# Fitting a nanobody to a DinB-like protein

How does a binder settle against a surface where acids, bases, greasy side chains and exposed backbone lie close together? That was the problem posed by this site on a DinB-like domain-containing protein from Actinomycetes.

The target sequence: MEPVTPDTKDWTWVLDRPCPECGFVAADVPARDLAGRLLANAASWARVLDGGPGVTRRPAPQVWSPTEYACHVRDVHRVFDERVRLMLEEDVPHFANWDQDETAVQQRYDLQDPVVVGRELTVAASAVAERYAAVPDDAWGRAGIRSNGSEFTVESLGRYHLHDVVHHLHDVSGAMRKDT

The starting nanobody: QVQLQESGGGLVAAGGSLRLSCAASGNIFSLMAMGWYRQAPGKERELVASISAFYGTYYADSVKGRFTISRDNAKNTVYLAMASLKPEDTAVYYCAASKREFSERTGLRASDVDYWGQGTQVTVSS

This is the structural model for those sequences.
């Protein structure tokens, strides 16, 4: 299976202006809404993965299948759950880098069972949603730094997080429409 | 429970190389941060390197450029490739595992380690 070239672009600009591809507007997402929106997104991903045998098929060699995208979304929830925990427990943590390409290749996203991935994604989304729901009112401003130097608060990290999983749902929906 | 088993230690001349392995039991290895600690006689354990479940790494300043941590989730194994070894690298090396991720500035903290291996001796002769 050919590796997909990872997206190396810095997406932090989405916090300041609407995403032209998926229509996400970070400014429209209050901190208190993050948990609910992540759970609603996870329900949409569950529906994608219940969409029949085509969910494991790459639409092109360099484009992930819906199941591979779902593996990524599951791991976004896992990574961001730990980043929020670090921001709440440490003073301005510098997050360990996430090597998305190495993760996808080494964990064989291309071979994972969509039923299992769907369960794992739902569990991961529920865990991080509970994390955001438990953030104390005075802690949303706590800072953390990504390996590329980008600074986040818990609130801006949450908006960035939500964009990723919304954006990839748009990616999968566009690919499925193209196949019909 | 996770059990950790180190191997690959031994005696090596200064300037030489060794590769340590740590095999983990259990089904949650791919979700764990992994690390290598070392303890020289009369000293406290110190973090050498750690690797995130998501492949981010940390190295102590004393080993940067000489040591490489890596992991193979299919084999439930973490590795420490050690090159350009010095007598001051002589220590018992311990595998460490944690359900928690780490800050890249500090690496996997000892207080966050959930499971320790038994250790393997590395001796670097001058």
């Amino acid at each position: 299976m050919e590796p997909v070239t990872p997206d190396t672009k810095d997406w932090t600009w989405v916090l300041d202006r609407p995403c032209p591809e998926c229509g996400f507007v970070a400014a429209d997402v209050p901190a208190r809404d993050l948990a609910g929106r992540l759970l609603a997104n996870a329900a949409s991903w569950a529906r994608v993965l219940d969409g029949g045998p085509g969910v494991t098929r790459r639409p092109a060699p360099q484009v992930w299948s819906p199941t591979e995208y779902a593996c990524h979304v599951r791991d976004v929830h896992r990574v961001f759950d730990e980043r929020v925990r670090l921001m709440l427990e440490e003073d301005v943590p510098h997050f360990a880098n996430w090597d998305q390409d190495e993760t996808a290749v080494q964990q064989r996203y291309d071979l994972q069972d969509p039923v299992v991935v769907g369960r794992e994604l739902t569990v991961a989304a529920s865990a991080v949603a509970e994390r955001y729901a438990a953030v104390p009112d005075d802690a949303w401003g706590r800072a953390g730094i990504r390996s590329n130097g980008s600074e986040f608060t818990v609130e801006s990290l949450g908006r960035y997080h939500l964009h990723d999983v919304v954006h990839h749902l748009h990616d999968v929906s566009g690919a499925m429409r193209k196949d019909t | 429970q996770v059990q950790l088993q180190e191997s690959g230690g031994g005696l090596v001349a200064a300037g030489g190389s060794l590769r340590l392995s740590c095999a983990a039991s259990g089904n949650i290895f791919s979700l764990m941060a992994m690390g290598w600690y070392r303890q020289a006689p009369g000293k406290e354990r110190e973090l050498v390197a750690s690797i995130s479940a998501f492949y981010g790494t940390y190295y102590a300043d004393s080993v940067k450029g000489r040591f490489t941590i890596s992991r193979d989730n299919a084999k439930n194994t973490v590795y420490l490739a050690m090159a350009s070894l010095k007598p001051e690298d002589t220590a018992v090396y311990y595998c460490a595992a944690s359900k928690r991720e780490f800050s890249e500035r500090t690496g996997l903290r000892a207080s966050d380690v959930d499971y320790w291996g038994q250790g393997t001796q590395v001796t670097v002769s001058s």

Every structure and binding effect here was computed, and none was measured. Residues are numbered sequentially along each chain, not by an antibody scheme. Each candidate carried one swap in the binding loops (CDRs) of the current lead, the best design up to that point.

## CDR1 and the target's helical face

Predicted binding improved after L31D. The binder's leucine had rested against target R78, whereas the aspartate only grazed it. A negative charge probably suited the arginine's surroundings better, even with little direct contact. This candidate became the current lead.

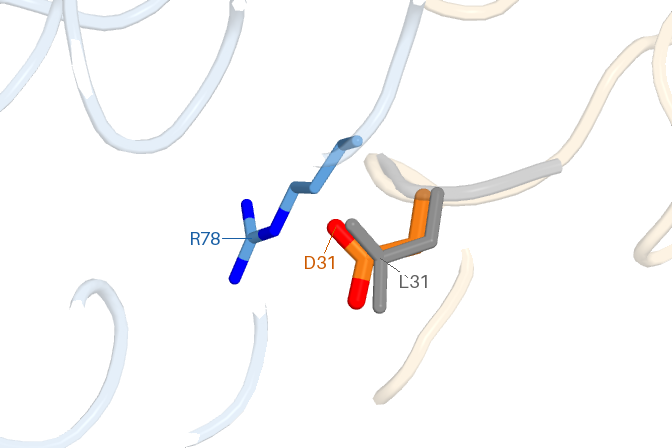
L31D beside target R78, with the old side chain in gray, the new one in orange and the target in blue. Here and below, any dashes link polar atoms that lie close in one sampled model; only those that persist from model to model count as bonds in the text.

## Along the target's loop and neighboring helix

In silico, G56E lowered affinity sharply. The binder's glycine, in CDR2, had made a backbone hydrogen bond with target N97. The variant could not be placed reliably, but such a close backbone approach may have left no room for a side chain.

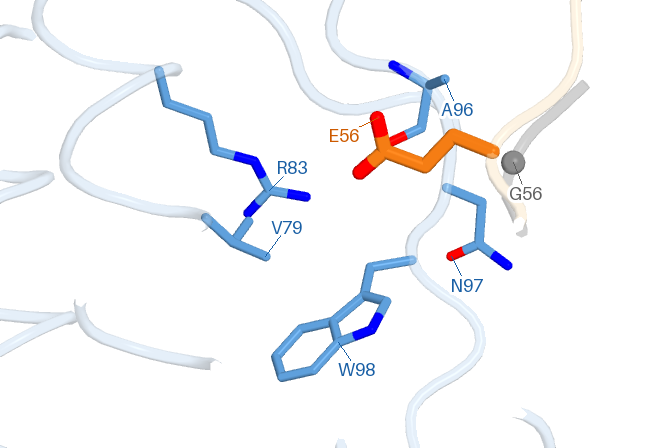
G56E with target V79, R83, A96, N97 and W98.

The S103Y variant's modelled grip was far looser than the current lead's. The binder's serine, in CDR3, had hydrogen-bonded to the backbone of target H94. No trustworthy complex emerged with tyrosine, whose ring was plausibly too bulky to do the same.

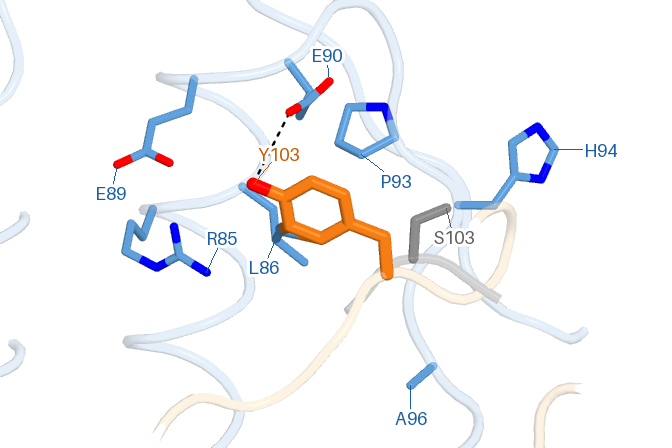
S103Y amid target residues including E90, P93 and H94.

The next candidate carried E101R, and the predicted outcome was a steep decline. The binder's glutamate had lain against target E82, with hydrogen bonds through its backbone to target E82 and R85. Arginine might seem a natural partner for E82, yet the variant's binding mode was uncertain. Its length, or its charge near R85, may have upset the arrangement.

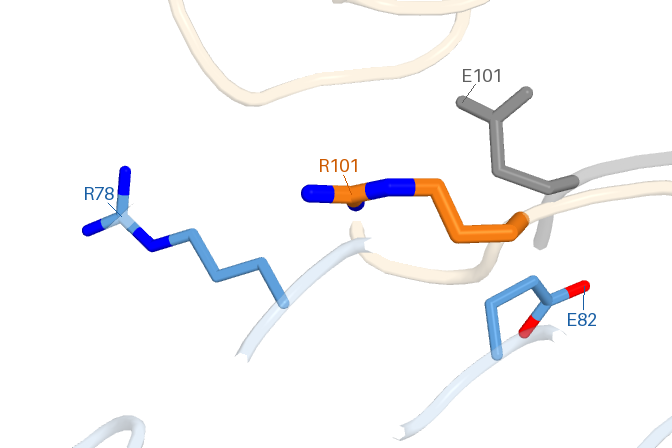
E101R with target R78 and E82.

Computed binding fell heavily after F102P. The binder's phenylalanine had touched target A96, and their backbones had shared a hydrogen bond. No dependable structure was obtained, but proline restricts the backbone and lacks an amide hydrogen, and either property could have spoiled that pairing.

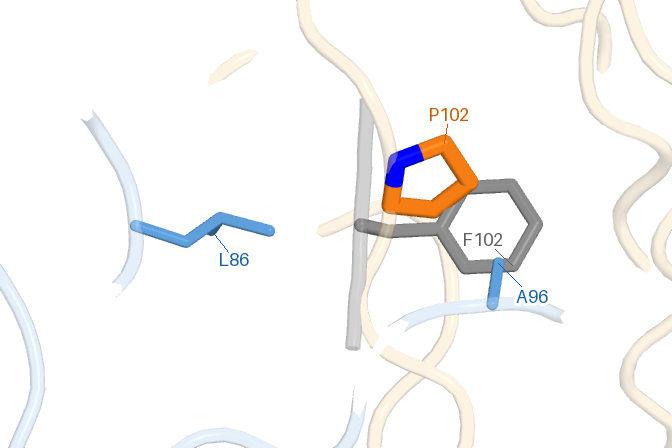
F102P with target L86 and A96.

## CDR2 and the hydrophobic patch

In the calculations, F54W lowered affinity. The binder's phenylalanine had nestled against target D75, R78, V79 and W98, with a backbone hydrogen bond to D99. Tryptophan kept all of this and also reached target T103, so the contacts did not explain the loss. Touching more of the target was no guarantee of a better fit.

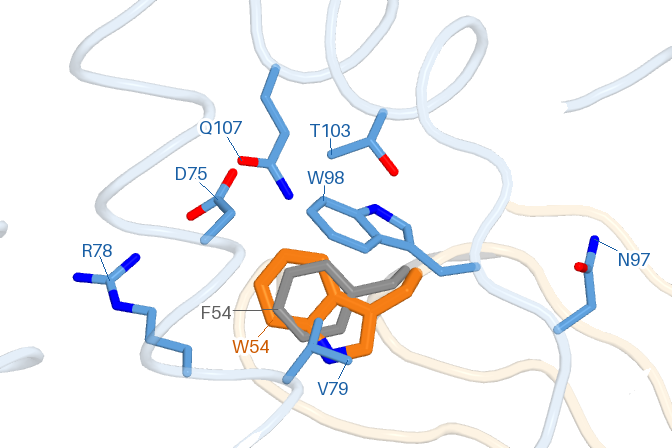
F54W among target residues including D75, R78, V79, W98 and T103.

## CDR3 from the loop to the charged cluster

The E104I variant's predicted hold was much weaker. The binder's glutamate had lain against target H94, F95 and S147. Isoleucine kept the contact and backbone hydrogen bond with H94, but traded F95 and S147 for A96.

Elsewhere, binder S103 gained contact with target P93, but binder F54 lost its contact with target D75 and its bond to D99, and binder Y55 parted from target E102. One CDR3 swap appeared to have shifted how CDR2 sat.

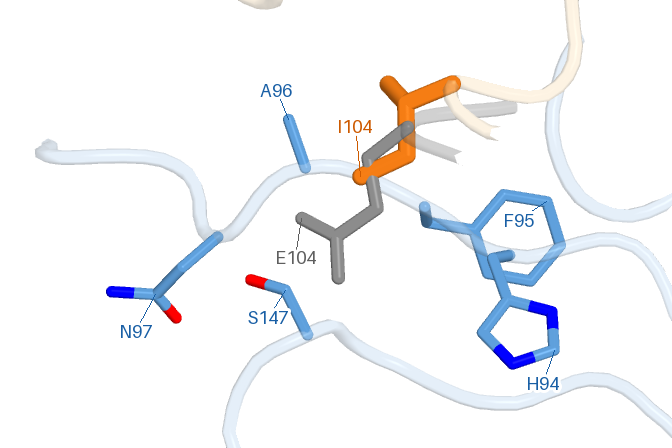
E104I with target H94, F95, A96, N97 and S147.

Next came R100H, and the computed outcome was an improvement. The binder's arginine had formed a salt bridge with target E89, but had also pressed against the like charge of target R85. Histidine gave up the bridge and settled against target E82 and R85, hydrogen-bonding to both, while binder D112 gained a salt bridge to R85.

A shorter, mostly neutral side chain probably eased the repulsion while still offering polar partners. The swap joined L31D in the current lead.

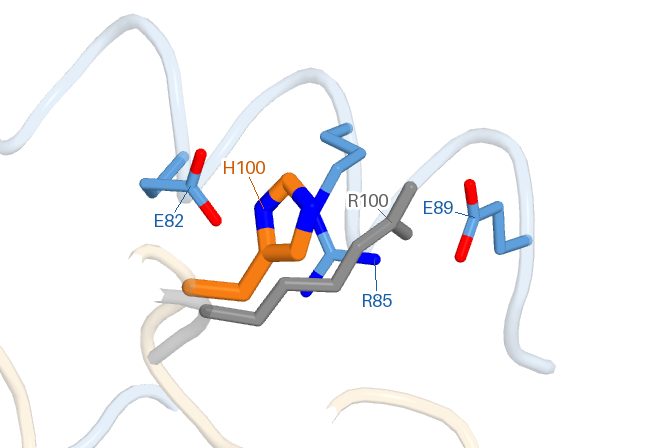
R100H with target E82, R85 and E89.

Predicted binding was reduced after R105L. The binder's arginine had both touched and hydrogen-bonded to target H94, and leucine kept only the touch. Binder E104 also lost contact with target F95, although binder R109 gained some with target E90. A purely greasy side chain may have suited this spot poorly.

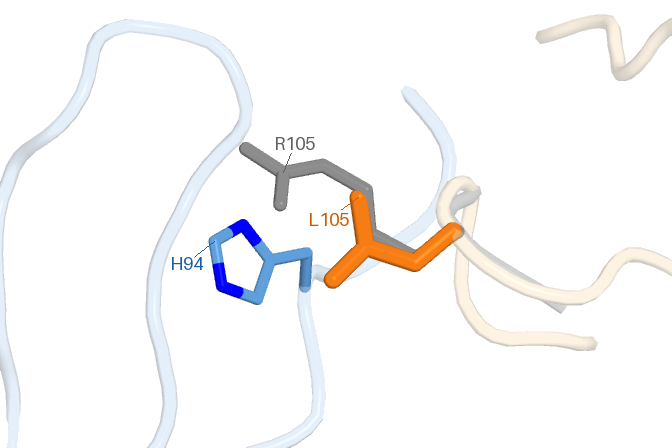
R105L beside target H94.

In silico, S103N raised affinity. Like serine, the binder's asparagine hydrogen-bonded to the backbone of target H94, but it added a hydrogen bond to target E90 and fitted against P93 and H94. Its compact amide apparently reached new partners without the bulk of tyrosine. This swap was also carried forward.

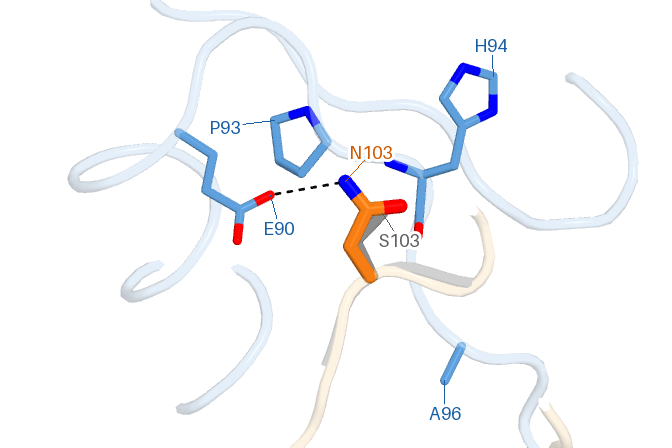
S103N with target E90, P93, H94 and A96.

## CDR1 and CDR2 near the target's glutamines

The S30G variant's modelled grip was about as tight as before. Serine and glycine alike only brushed target Q107, so this CDR1 side chain seemed to contribute little. The current lead kept its serine.

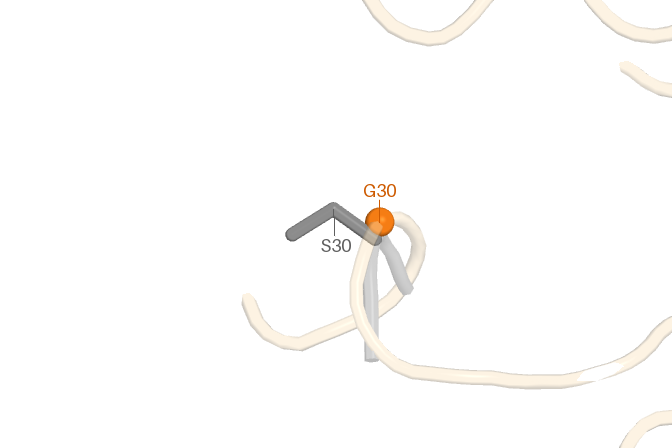
S30G, with no target residue close enough to be drawn.

Another candidate introduced Y55H, with essentially no change in predicted binding. Either ring on the binder lay against target E102, T103 and Q106, suggesting that the smaller one covered this polar surface adequately. Tyrosine stayed.

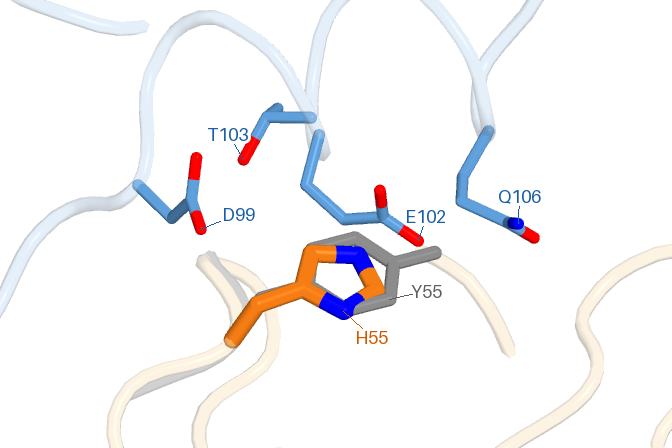
Y55H with target D99, E102, T103 and Q106.

## CDR3 side chains along the target's loop

Expected binding was about the same after R109K, which was not kept. The binder's arginine had formed salt bridges with target E89 and E90. Lysine retained only the E90 bridge and still sat near the positive target R85, so the link to E89 seemed dispensable.

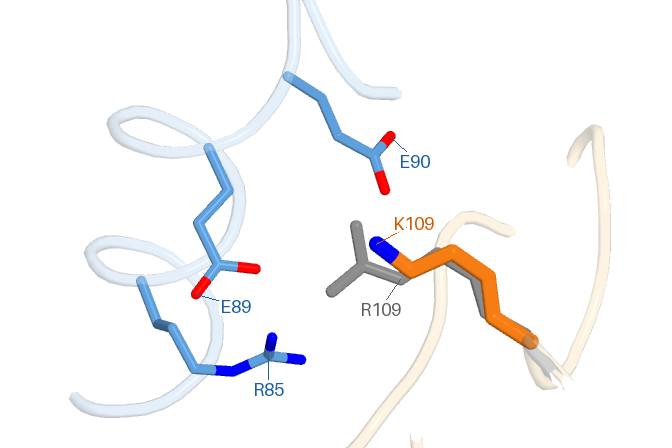
R109K with target R85, E89 and E90.

In the calculations, R105K left affinity roughly where it was. In the current lead, binder R105 now touched target H94 without a hydrogen bond, and lysine made the same contact. Arginine was retained.

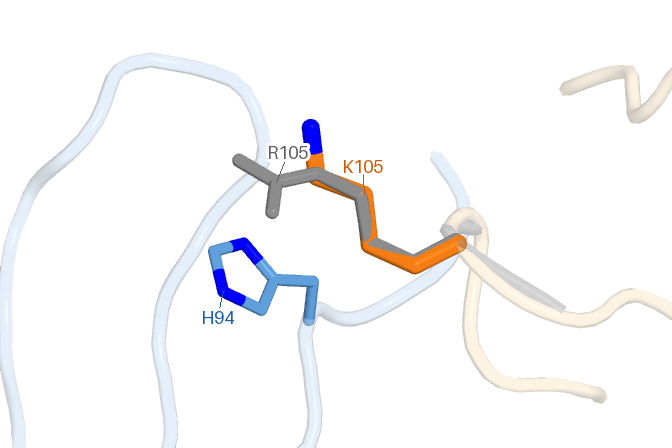
R105K beside target H94.

The F102M variant's predicted grip was looser. Methionine preserved the contact and backbone hydrogen bond with target A96, but neighboring binder E101 lost its backbone bond to target R85. The rigid ring may have helped to position this stretch of CDR3 in a way that neither methionine nor proline could.

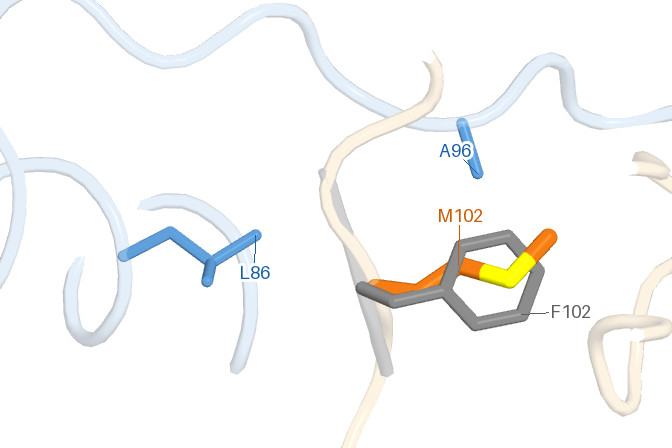
F102M with target L86 and A96.

With the swap R105T, the computed outcome was no appreciable change, and the current lead stood. Threonine touched target H94 as the binder's arginine had, so neither length nor positive charge seemed necessary. Polarity might explain why lysine and threonine were tolerated and leucine was not, although leucine was tried on an earlier lead.

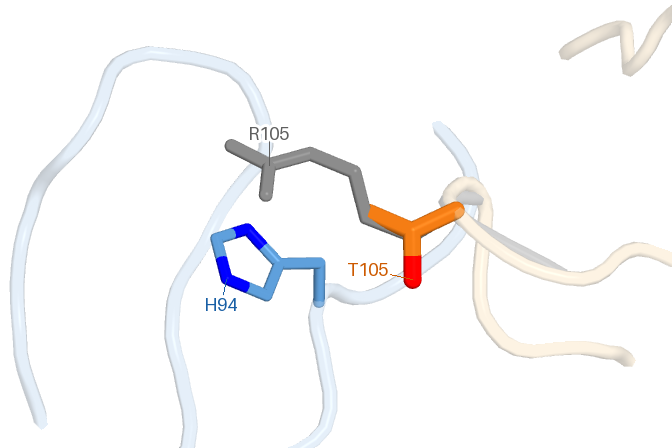
R105T beside target H94.

## The whole interface

The best design combined L31D, R100H and S103N. It was predicted to bind far better than the starting nanobody, with a confidently modelled interface in which binder D31 formed a salt bridge to target R78.

Its sequence: QVQLQESGGGLVAAGGSLRLSCAASGNIFSDMAMGWYRQAPGKERELVASISAFYGTYYADSVKGRFTISRDNAKNTVYLAMASLKPEDTAVYYCAASKHEFNERTGLRASDVDYWGQGTQVTVSS

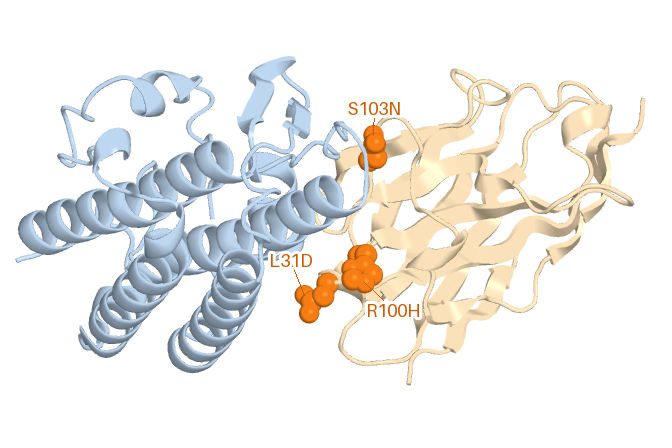
The final complex, with the target in pale blue, the binder in pale orange and the side chains from L31D, R100H and S103N as orange spheres.

The predictions favored a binder that followed the backbone of the target's loop from H94 to D99, hydrogen-bonding through binder positions 54, 56 and 102 to 104. The preferred residues were phenylalanine at 54 and 102, glycine at 56, a compact amide at 103 and glutamate at 104. Against the target's charged helix, they favored an acid at binder position 31, histidine over arginine at 100 and the original glutamate at 101.

Binder positions 30, 55 and 109 tolerated the modest swaps tried, and 105 accepted other polar residues. The swaps to avoid, by these predictions, were larger rings at 54 or 103, glutamate at 56, charge reversal at 101, loss of the ring at 102, and greasy replacements at 104 or 105.